# Editing a minibinder against transcription elongation factor GreAB

The target is transcription elongation factor GreAB from Acanthopleuribacteraceae.

Target sequence: MDKVSLLTAIADHFQKEFDLVMKAAMATYEAATHEENRAENKYDTRGLEASYLAESQSKRAQELKLAVQRYRDMKPIVFGEDDPIAQGALITLSSEEGEQDYFLGPVGGGTQIHWNDRFFTIITGASPLGRQLVGSEVGDVVILHGASREREREIIAIA

Starting binder: MEHIKKYALIILTGQLQTGAEGFLSSYNDEEIDAMKEIIKKVKDFKELKEFLKEEAKKVVKKYGWDVYDDESIEKEVDDLVADLILLKKQLENQ

Folding the sequences together gives this model.
């Protein structure tokens, strides 16, 4: 298992997102701070929307910077089929509708990563799904909730 | 209840379940399509935000997701609304 390249792909993903958020934040800041631009474009961007976006982008940039650092510092851990799930595991869940891959990471939950011709979603150990997965083994069942129904998933692979 | 409120709550529920932190890259293609429908029809993001804050608390209580408190739920709602506004700005610049 090439966990080093996996972790590198995750860190690079967050670095790319950080760069995009910083570019967008700079453009928003410049628009908001130029008086003549605000007067000419007041119908293009509502003050509430502009202010809300700028604050959120700053928080997101800080979270992304932390995520990059966490994944760059993370030690690769390879899991065998009989190992219980812990942080660093790549997990495959199966249902009648197909298979879904997840990486149990320290931060950045919900993020979809493309690596080695695979797609996986990062989940954190503290999340509802992550709490079900930590300590579980191949063959165990976890519950995913939708807005109106719950669905069972079976753990079929851990790496 | 409007269809866009339902779509937004479905997206938010999935994000809460996985511990999502509100990055645009955390949405699959179906979720992005639903977000596009939301931004086309949303009349007031403040109204949507307040709806989501109330409903997300019910979801967290219903499913027993005790990792979340009111403050953390509101943060996740703020993140989704910010992502919707960001997507709206991106589409306007195409």
């Amino acid at each position: 298992m090439d966990k080093v390249s996996l972790l590198t792909a995750i860190a690079d993903h967050f670095q790319k997102e950080f760069d995009l958020v910083m570019k967008a934040a700079m453009a928003t800041y410049e628009a908001a701070t130029h008086e003549e631009n605000r007067a000419e474009n007041k119908y293009d961007t509502r003050g509430l929307e502009a202010s809300y976006l700028a604050e959120s982008q700053s928080k997101r940039a800080q979270e992304l910077k932390l995520a990059v650092q966490r994944y760059r510092d993370m030690k690769p851990i390879v899991f065998g089929e009989d190992d219980p799930i812990a942080q660093g595991a790549l997990i495959t869940l199966s249902s009648e509708e197909g298979e879904q891959d997840y990486f149990l990471g320290p931060v950045g939950g919900g993020t979809q990563i493309h690596w080695n011709d695979r797609f996986f979603t990062i989940i954190t150990g503290a999340s509802p799904l992550g709490r079900q997965l930590v300590g579980s083994e191949v063959g165990d069942v976890v519950i995913l909730h939708g807005a109106s129904r719950e669905r069972e998933r079976e753990i079929i692979a851990i790496a | 209840m409007e269809h866009i409120k339902k779509y937004a709550l479905i997206i938010l529920t999935g994000q809460l379940q996985t511990g999502a932190e509100g990055f645009l890259s955390s949405y699959n293609d179906e979720e992005i399509d639903a977000m596009k429908e939301i931004i086309k029809k949303v009349k007031d993001f403040k109204e949507l935000k307040e709806f989501l804050k109330e409903e997300a608390k019910k979801v967290v209580k219903k499913y027993g997701w005790d990792v979340y408190d009111d403050e953390s739920i509101e943060k996740e709602v703020d993140d989704l609304v910010a992502d919707l506004i960001l997507l709206k700005k991106q589409l306007e610049n195409q």

All structures and binding effects here are computed, not measured, and may be mistaken.

## Trial 1

The binder takes asparagine in place of Phe23, histidine in place of Phe45 and phenylalanine in place of Glu76. Phe23 lay against the target's Phe14, Arg60 and Leu64, Phe45 grazed its Glu49, and Glu76 had no lasting contact. Is this variant predicted to bind less well than the start?

No, far better binding is predicted, and this becomes the running best. His45 hydrogen-bonds to the target's Glu49, as phenylalanine cannot, while Asn23 makes only light contact and Phe76 none. That bond may help, but no edit can take sole credit.

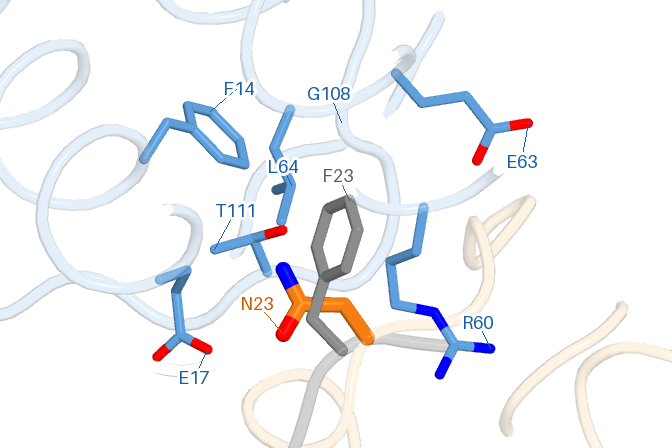
Asparagine in place of Phe23 near the target's Phe14, Glu17, Arg60 and Leu64, with the old side chain gray, the new orange and target residues blue. These views use one predicted model apiece and draw its polar contacts as dashes; the text counts only contacts that most of the models share.

## Trial 2

Is leucine in place of Asp66, a loop residue salt-bridged to the target's Arg131, expected to raise affinity?

No, predicted affinity falls, and aspartate stays. Leucine finds no lasting contact, so the lost charge pairing is the likely cause.

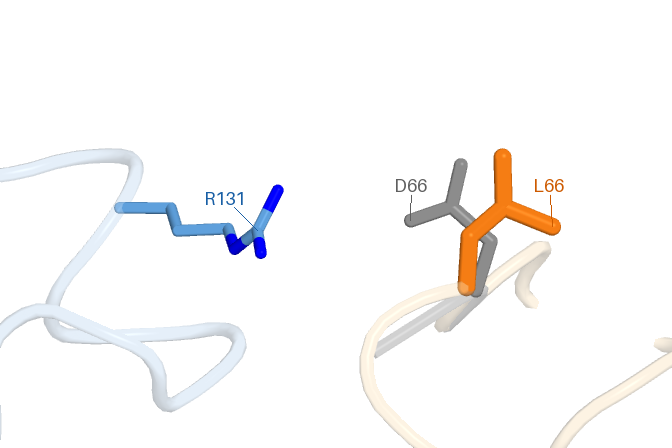
Leucine in place of Asp66, with the target's Arg131.

## Trial 3

Now come aspartate in place of Asn23, asparagine in place of Ser25 and phenylalanine in place of His45. Asn23 brushed the target's Glu17, Arg60 and Thr111, while Ser25 hydrogen-bonded to its His13 and His45 to its Glu49. Is predicted binding gained or reduced?

Greatly reduced, so the edits are dropped. Asn25 keeps its bond, but Phe45 loses contact. Asp23 pairs with the target's Arg60 while approaching the like-charged Glu17. Repulsion and the missing histidine bond may both contribute.

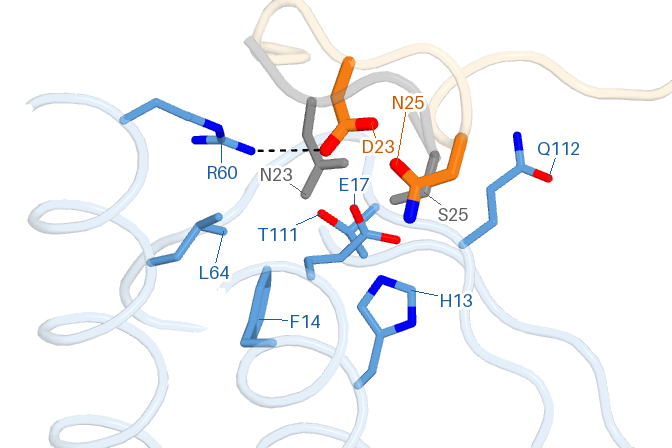
Asparagine in place of Ser25 and aspartate in place of Asn23, near the target's His13, Glu17 and Arg60.

## Trial 4

Thr18, in the first helix, rests against the target's Ile123. Is weaker binding expected with isoleucine in place of Thr18?

No, the prediction improves, and isoleucine is kept. It reaches the target's Gly110 as well as Ile123, suggesting that a larger, nonpolar side chain suits this patch.

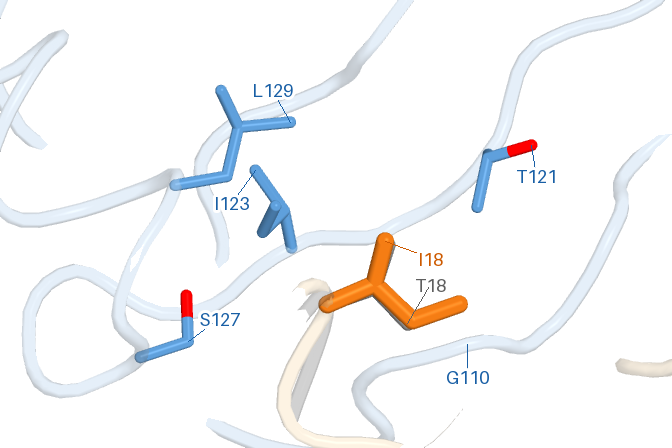
Isoleucine in place of Thr18, near the target's Gly110, Ile123 and Leu129.

## Trial 5

Take tyrosine in place of Leu16, tyrosine in place of Leu86 and arginine in place of Lys89. Leu16 grazed the target's Pro128, Leu86 grazed its Leu53 and Gln57, and Lys89 leaned on that same Leu53. Does modelled affinity rise?

No, it falls sharply, and the edits are discarded. The binder cannot be reliably placed on the target. Crowding by larger side chains is conceivable, but there are no contacts to confirm it.

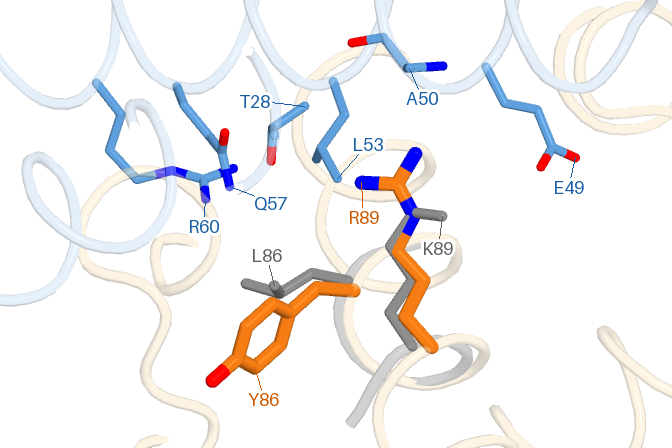
Arginine in place of Lys89 and tyrosine in place of Leu86, overlaid on the earlier pose near the target's Leu53 and Gln57.

## Trial 6

Next are valine in place of Gln17, glutamate in place of Gly22 and methionine in place of Ile85. Gln17 hydrogen-bonded to the backbone of the target's Leu129 and His145, Gly22's backbone bonded to its Arg60, and Ile85 lay against its Tyr52. Is computed binding gained or reduced?

Heavily reduced, and the running best stands. With the binding arrangement uncertain, the loss cannot be traced to any one edit.

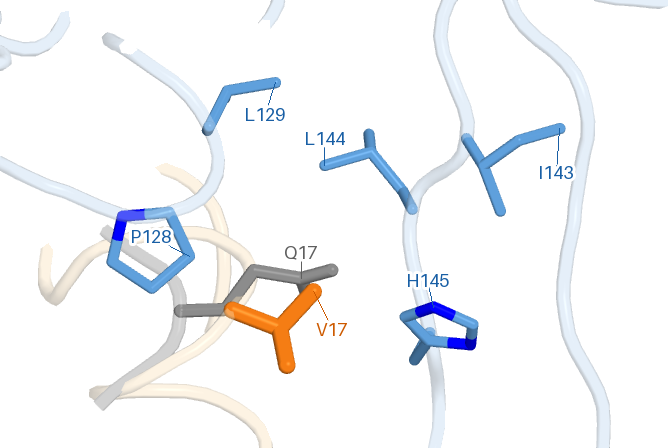
Valine in place of Gln17, overlaid on the earlier pose near the target's Leu129, Leu144 and His145.

## Trial 7

Asp78, in the fourth helix, hydrogen-bonds to the target's Tyr52 through both backbone and side chain. Would one anticipate a fall in predicted binding with isoleucine in place of Asp78?

Yes, weaker binding is predicted, so aspartate remains. Only the backbone bond survives, and losing the side-chain acceptor probably explains the drop.

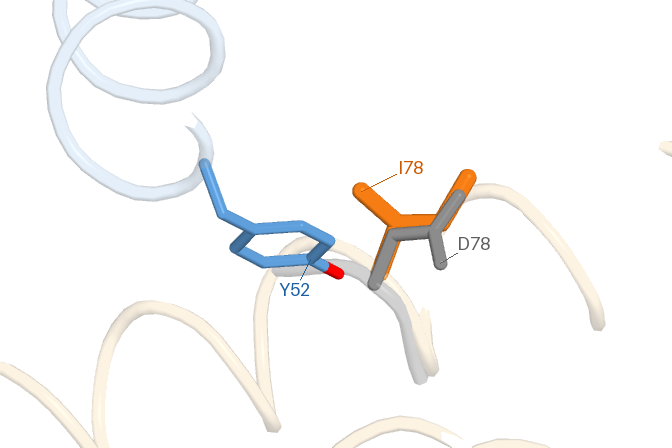
Isoleucine in place of Asp78, with the target's Tyr52.

## Trial 8

Consider arginine in place of Lys46, glutamate in place of Lys75 and isoleucine in place of Lys89. Lys46 had no lasting contact, Lys75 formed a salt bridge with the target's Glu63, and Lys89 leaned on its Leu53. Is affinity predicted to rise?

Yes, and all three edits carry forward. The salt bridge disappears, Arg46 skims the target's Thr45 and Leu48, and Ile89 only brushes its Leu53. The binder's His45, however, now nestles against the target's Leu48 and Tyr52, so the benefit may be indirect.

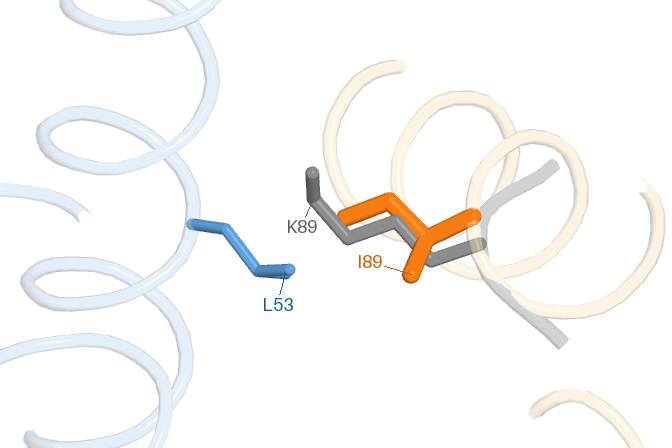
Isoleucine in place of Lys89, with the target's Leu53.

## Trial 9

The binder takes phenylalanine in place of Leu9, threonine in place of Glu21 and glutamate in place of Ile85. Leu9 grazed the target's Ala147, Glu21 hydrogen-bonded to its Gly108 and Gly109, and Ile85 covered its Glu49, Tyr52 and Leu53. Is predicted binding gained or reduced?

Reduced, and nothing is kept. Thr21 bonds to the target's Gly109 but not Gly108, while Phe9 and Glu85 lose contact. Glutamate plausibly suits position 85 poorly, facing a largely nonpolar patch with an acid of its own.

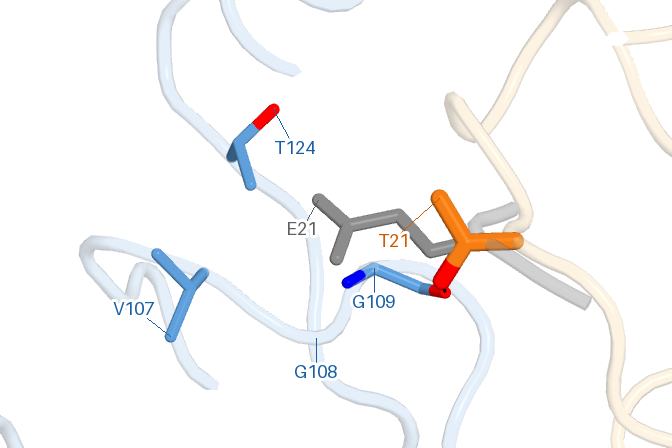
Threonine in place of Glu21, near the target's Gly108 and Gly109.

## Trial 10

Here we have tyrosine in place of Leu16, methionine in place of Val67 and tryptophan in place of Asp83. Leu16 skimmed the target's Pro128, Val67 sat against its Ala126, Pro128 and Arg131, and Asp83 brushed its Arg60. Is this variant expected to bind less well than the running best?

Yes, the prediction worsens, and the running best holds. Tyr16 adds little, and Met67 loses the target's Ala126. Trp83 lies against the target's Arg60, whose bond to the binder's Gly22 disappears. Those losses may outweigh the new packing.

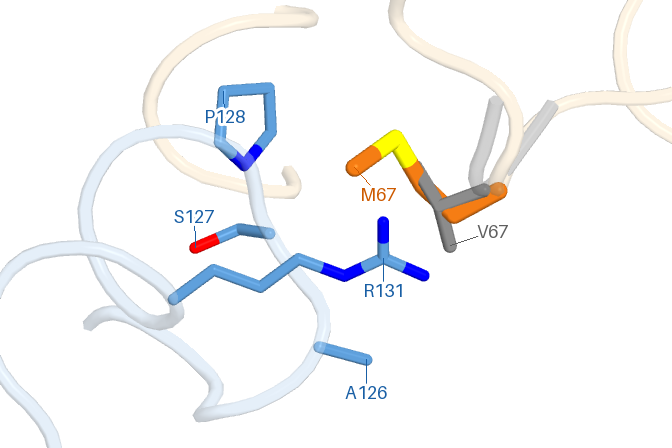
Methionine in place of Val67, near the target's Ala126, Pro128 and Arg131.

## Trial 11

Take tyrosine in place of Gln17, isoleucine in place of Glu21 and leucine in place of Tyr63. Gln17 and Tyr63 both touched the target's His145, and Glu21 bonded to its Gly108 and Gly109. Does computed affinity increase?

No, it decreases, and the edits are dropped. Tyr17 gains a hydrogen bond to the target's Gln132, but both it and Leu63 lose the target's His145. Ile21 cannot bond to the target's Gly108 as glutamate did. Either loss could matter.

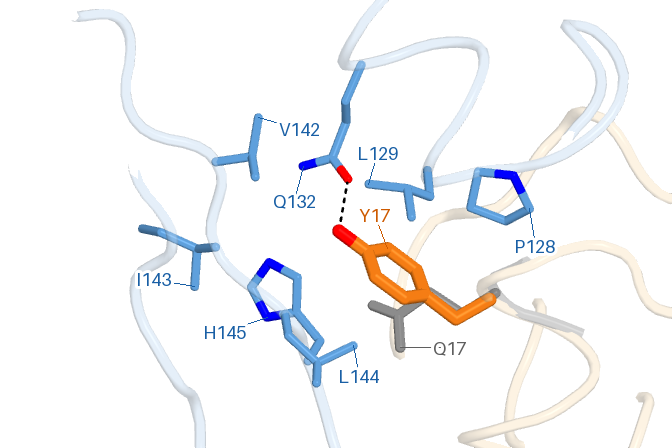
Tyrosine in place of Gln17, near the target's Leu129, Gln132 and His145.

## Trial 12

Asp79 only grazes the target's Ser56. Is modelled binding gained or reduced with serine in place of Asp79?

Neither: it is about the same, and the running best stays. Serine makes no lasting contact, suggesting that this position contributes little.

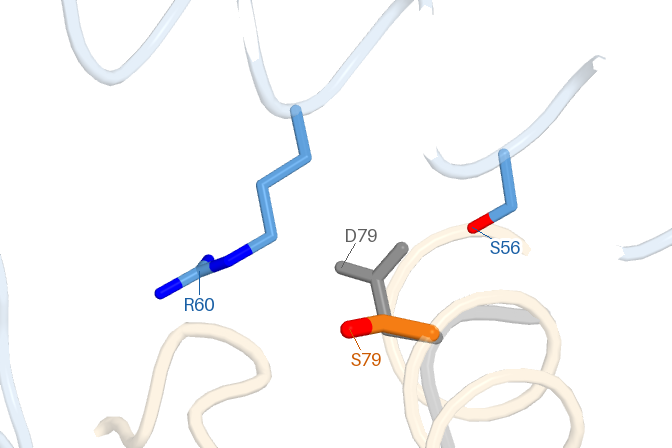
Serine in place of Asp79, with the target's Ser56 and Arg60.

## Trial 13

Now come leucine in place of Gln17, arginine in place of Tyr27 and asparagine in place of Asp78. Gln17 bonded to the target's Leu129 and His145, Tyr27 brushed its Gln112, and Asp78 bonded to its Tyr52. Would one anticipate a drop in modelled binding?

Yes, weaker binding is predicted, so none is adopted. Asn78 preserves its bond, but Leu17 loses the target's His145 and Arg27 has no stable partner. The binder's Ser25 also loses its backbone bond to the target's Gln112. The missing hydrogen bonds may be responsible.

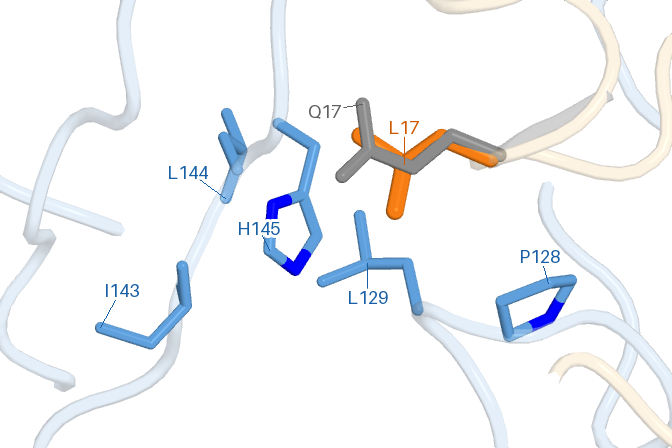
Leucine in place of Gln17, near the target's Leu129, Leu144 and His145.

## Trial 14

Consider leucine in place of Gln17, tryptophan in place of Ile18 and tryptophan in place of Asp66. Gln17 bonded to the target's Leu129 and His145, Ile18 lightly touched the patch around its Ile123, and Asp66 paired with its Arg131. Is affinity expected to rise?

No, predicted affinity drops steeply, and the edits are discarded. Trp18 meets the target's Tyr102, Ile123 and Leu129, but position 17's hydrogen bonds and position 66's salt bridge vanish. Extra bulk apparently cannot compensate.

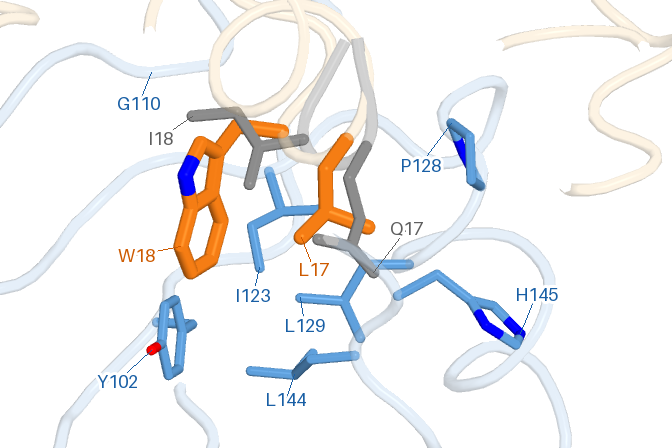
Tryptophan in place of Ile18 and leucine in place of Gln17, near the target's Tyr102, Ile123 and Leu144.

## Trial 15

The binder takes proline in place of Ala20, phenylalanine in place of Tyr68 and lysine in place of Ile89. Ala20 skimmed the target's Gly109 and Gly110, Tyr68 rested on its Pro128, and Ile89 brushed its Leu53. Is predicted binding gained or reduced?

Much reduced, and the running best stands. All three positions keep their partners, though the binder's Ser25 loses its bond to the target's Gln112. Proline may strain the loop, but the contacts hardly explain so large a drop.

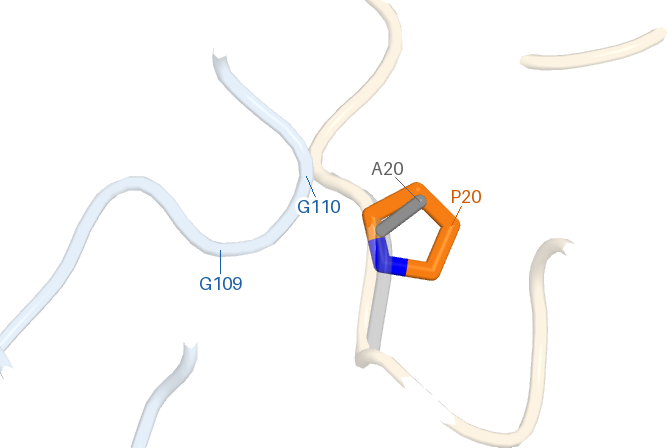
Proline in place of Ala20, with the target's Gly109 and Gly110.

## The overall best design

The best design comes from trial 8 and is predicted, with a confident interface, to bind far better than the start. It carries Ile18, Asn23, His45, Arg46, Glu75, Phe76 and Ile89.

Final binder: MEHIKKYALIILTGQLQIGAEGNLSSYNDEEIDAMKEIIKKVKDHRELKEFLKEEAKKVVKKYGWDVYDDESIEEFVDDLVADLILLKIQLENQ

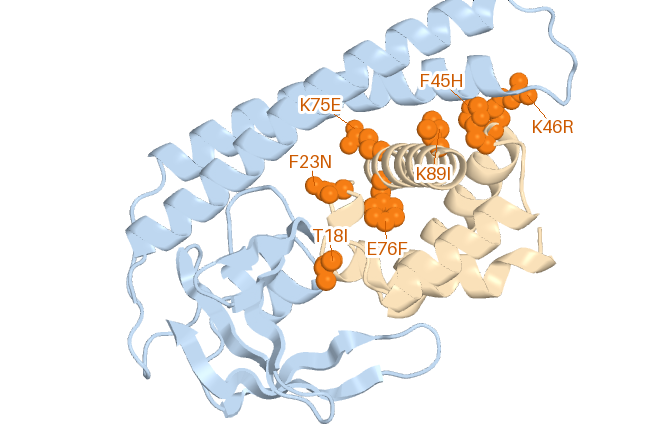
The final complex, with the target pale blue, the binder pale orange and side chains that differ from the start as orange spheres.

## What this target wants

The clearest evidence comes from single edits. The predictions favor aspartate at binder position 66 for the target's Arg131, a hydrogen-bond acceptor at 78 for its Tyr52, and isoleucine over threonine at 18 beside its Ile123.

Less certainly, grouped edits favor the binder's Gln17 and Glu21 for bonding to target backbone, Gly22 at the target's Arg60 and neutral Asn23 near its Glu17. They also favor His45 and nonpolar Ile85 against the target's Glu49 and Tyr52, Val67 against its Pro128, and Tyr63 against its His145.

The predictions discourage replacing these bonding side chains with nonpolar bulk. Acids at binder positions 23 or 85 and proline at 20 also call for caution, although none was tried alone.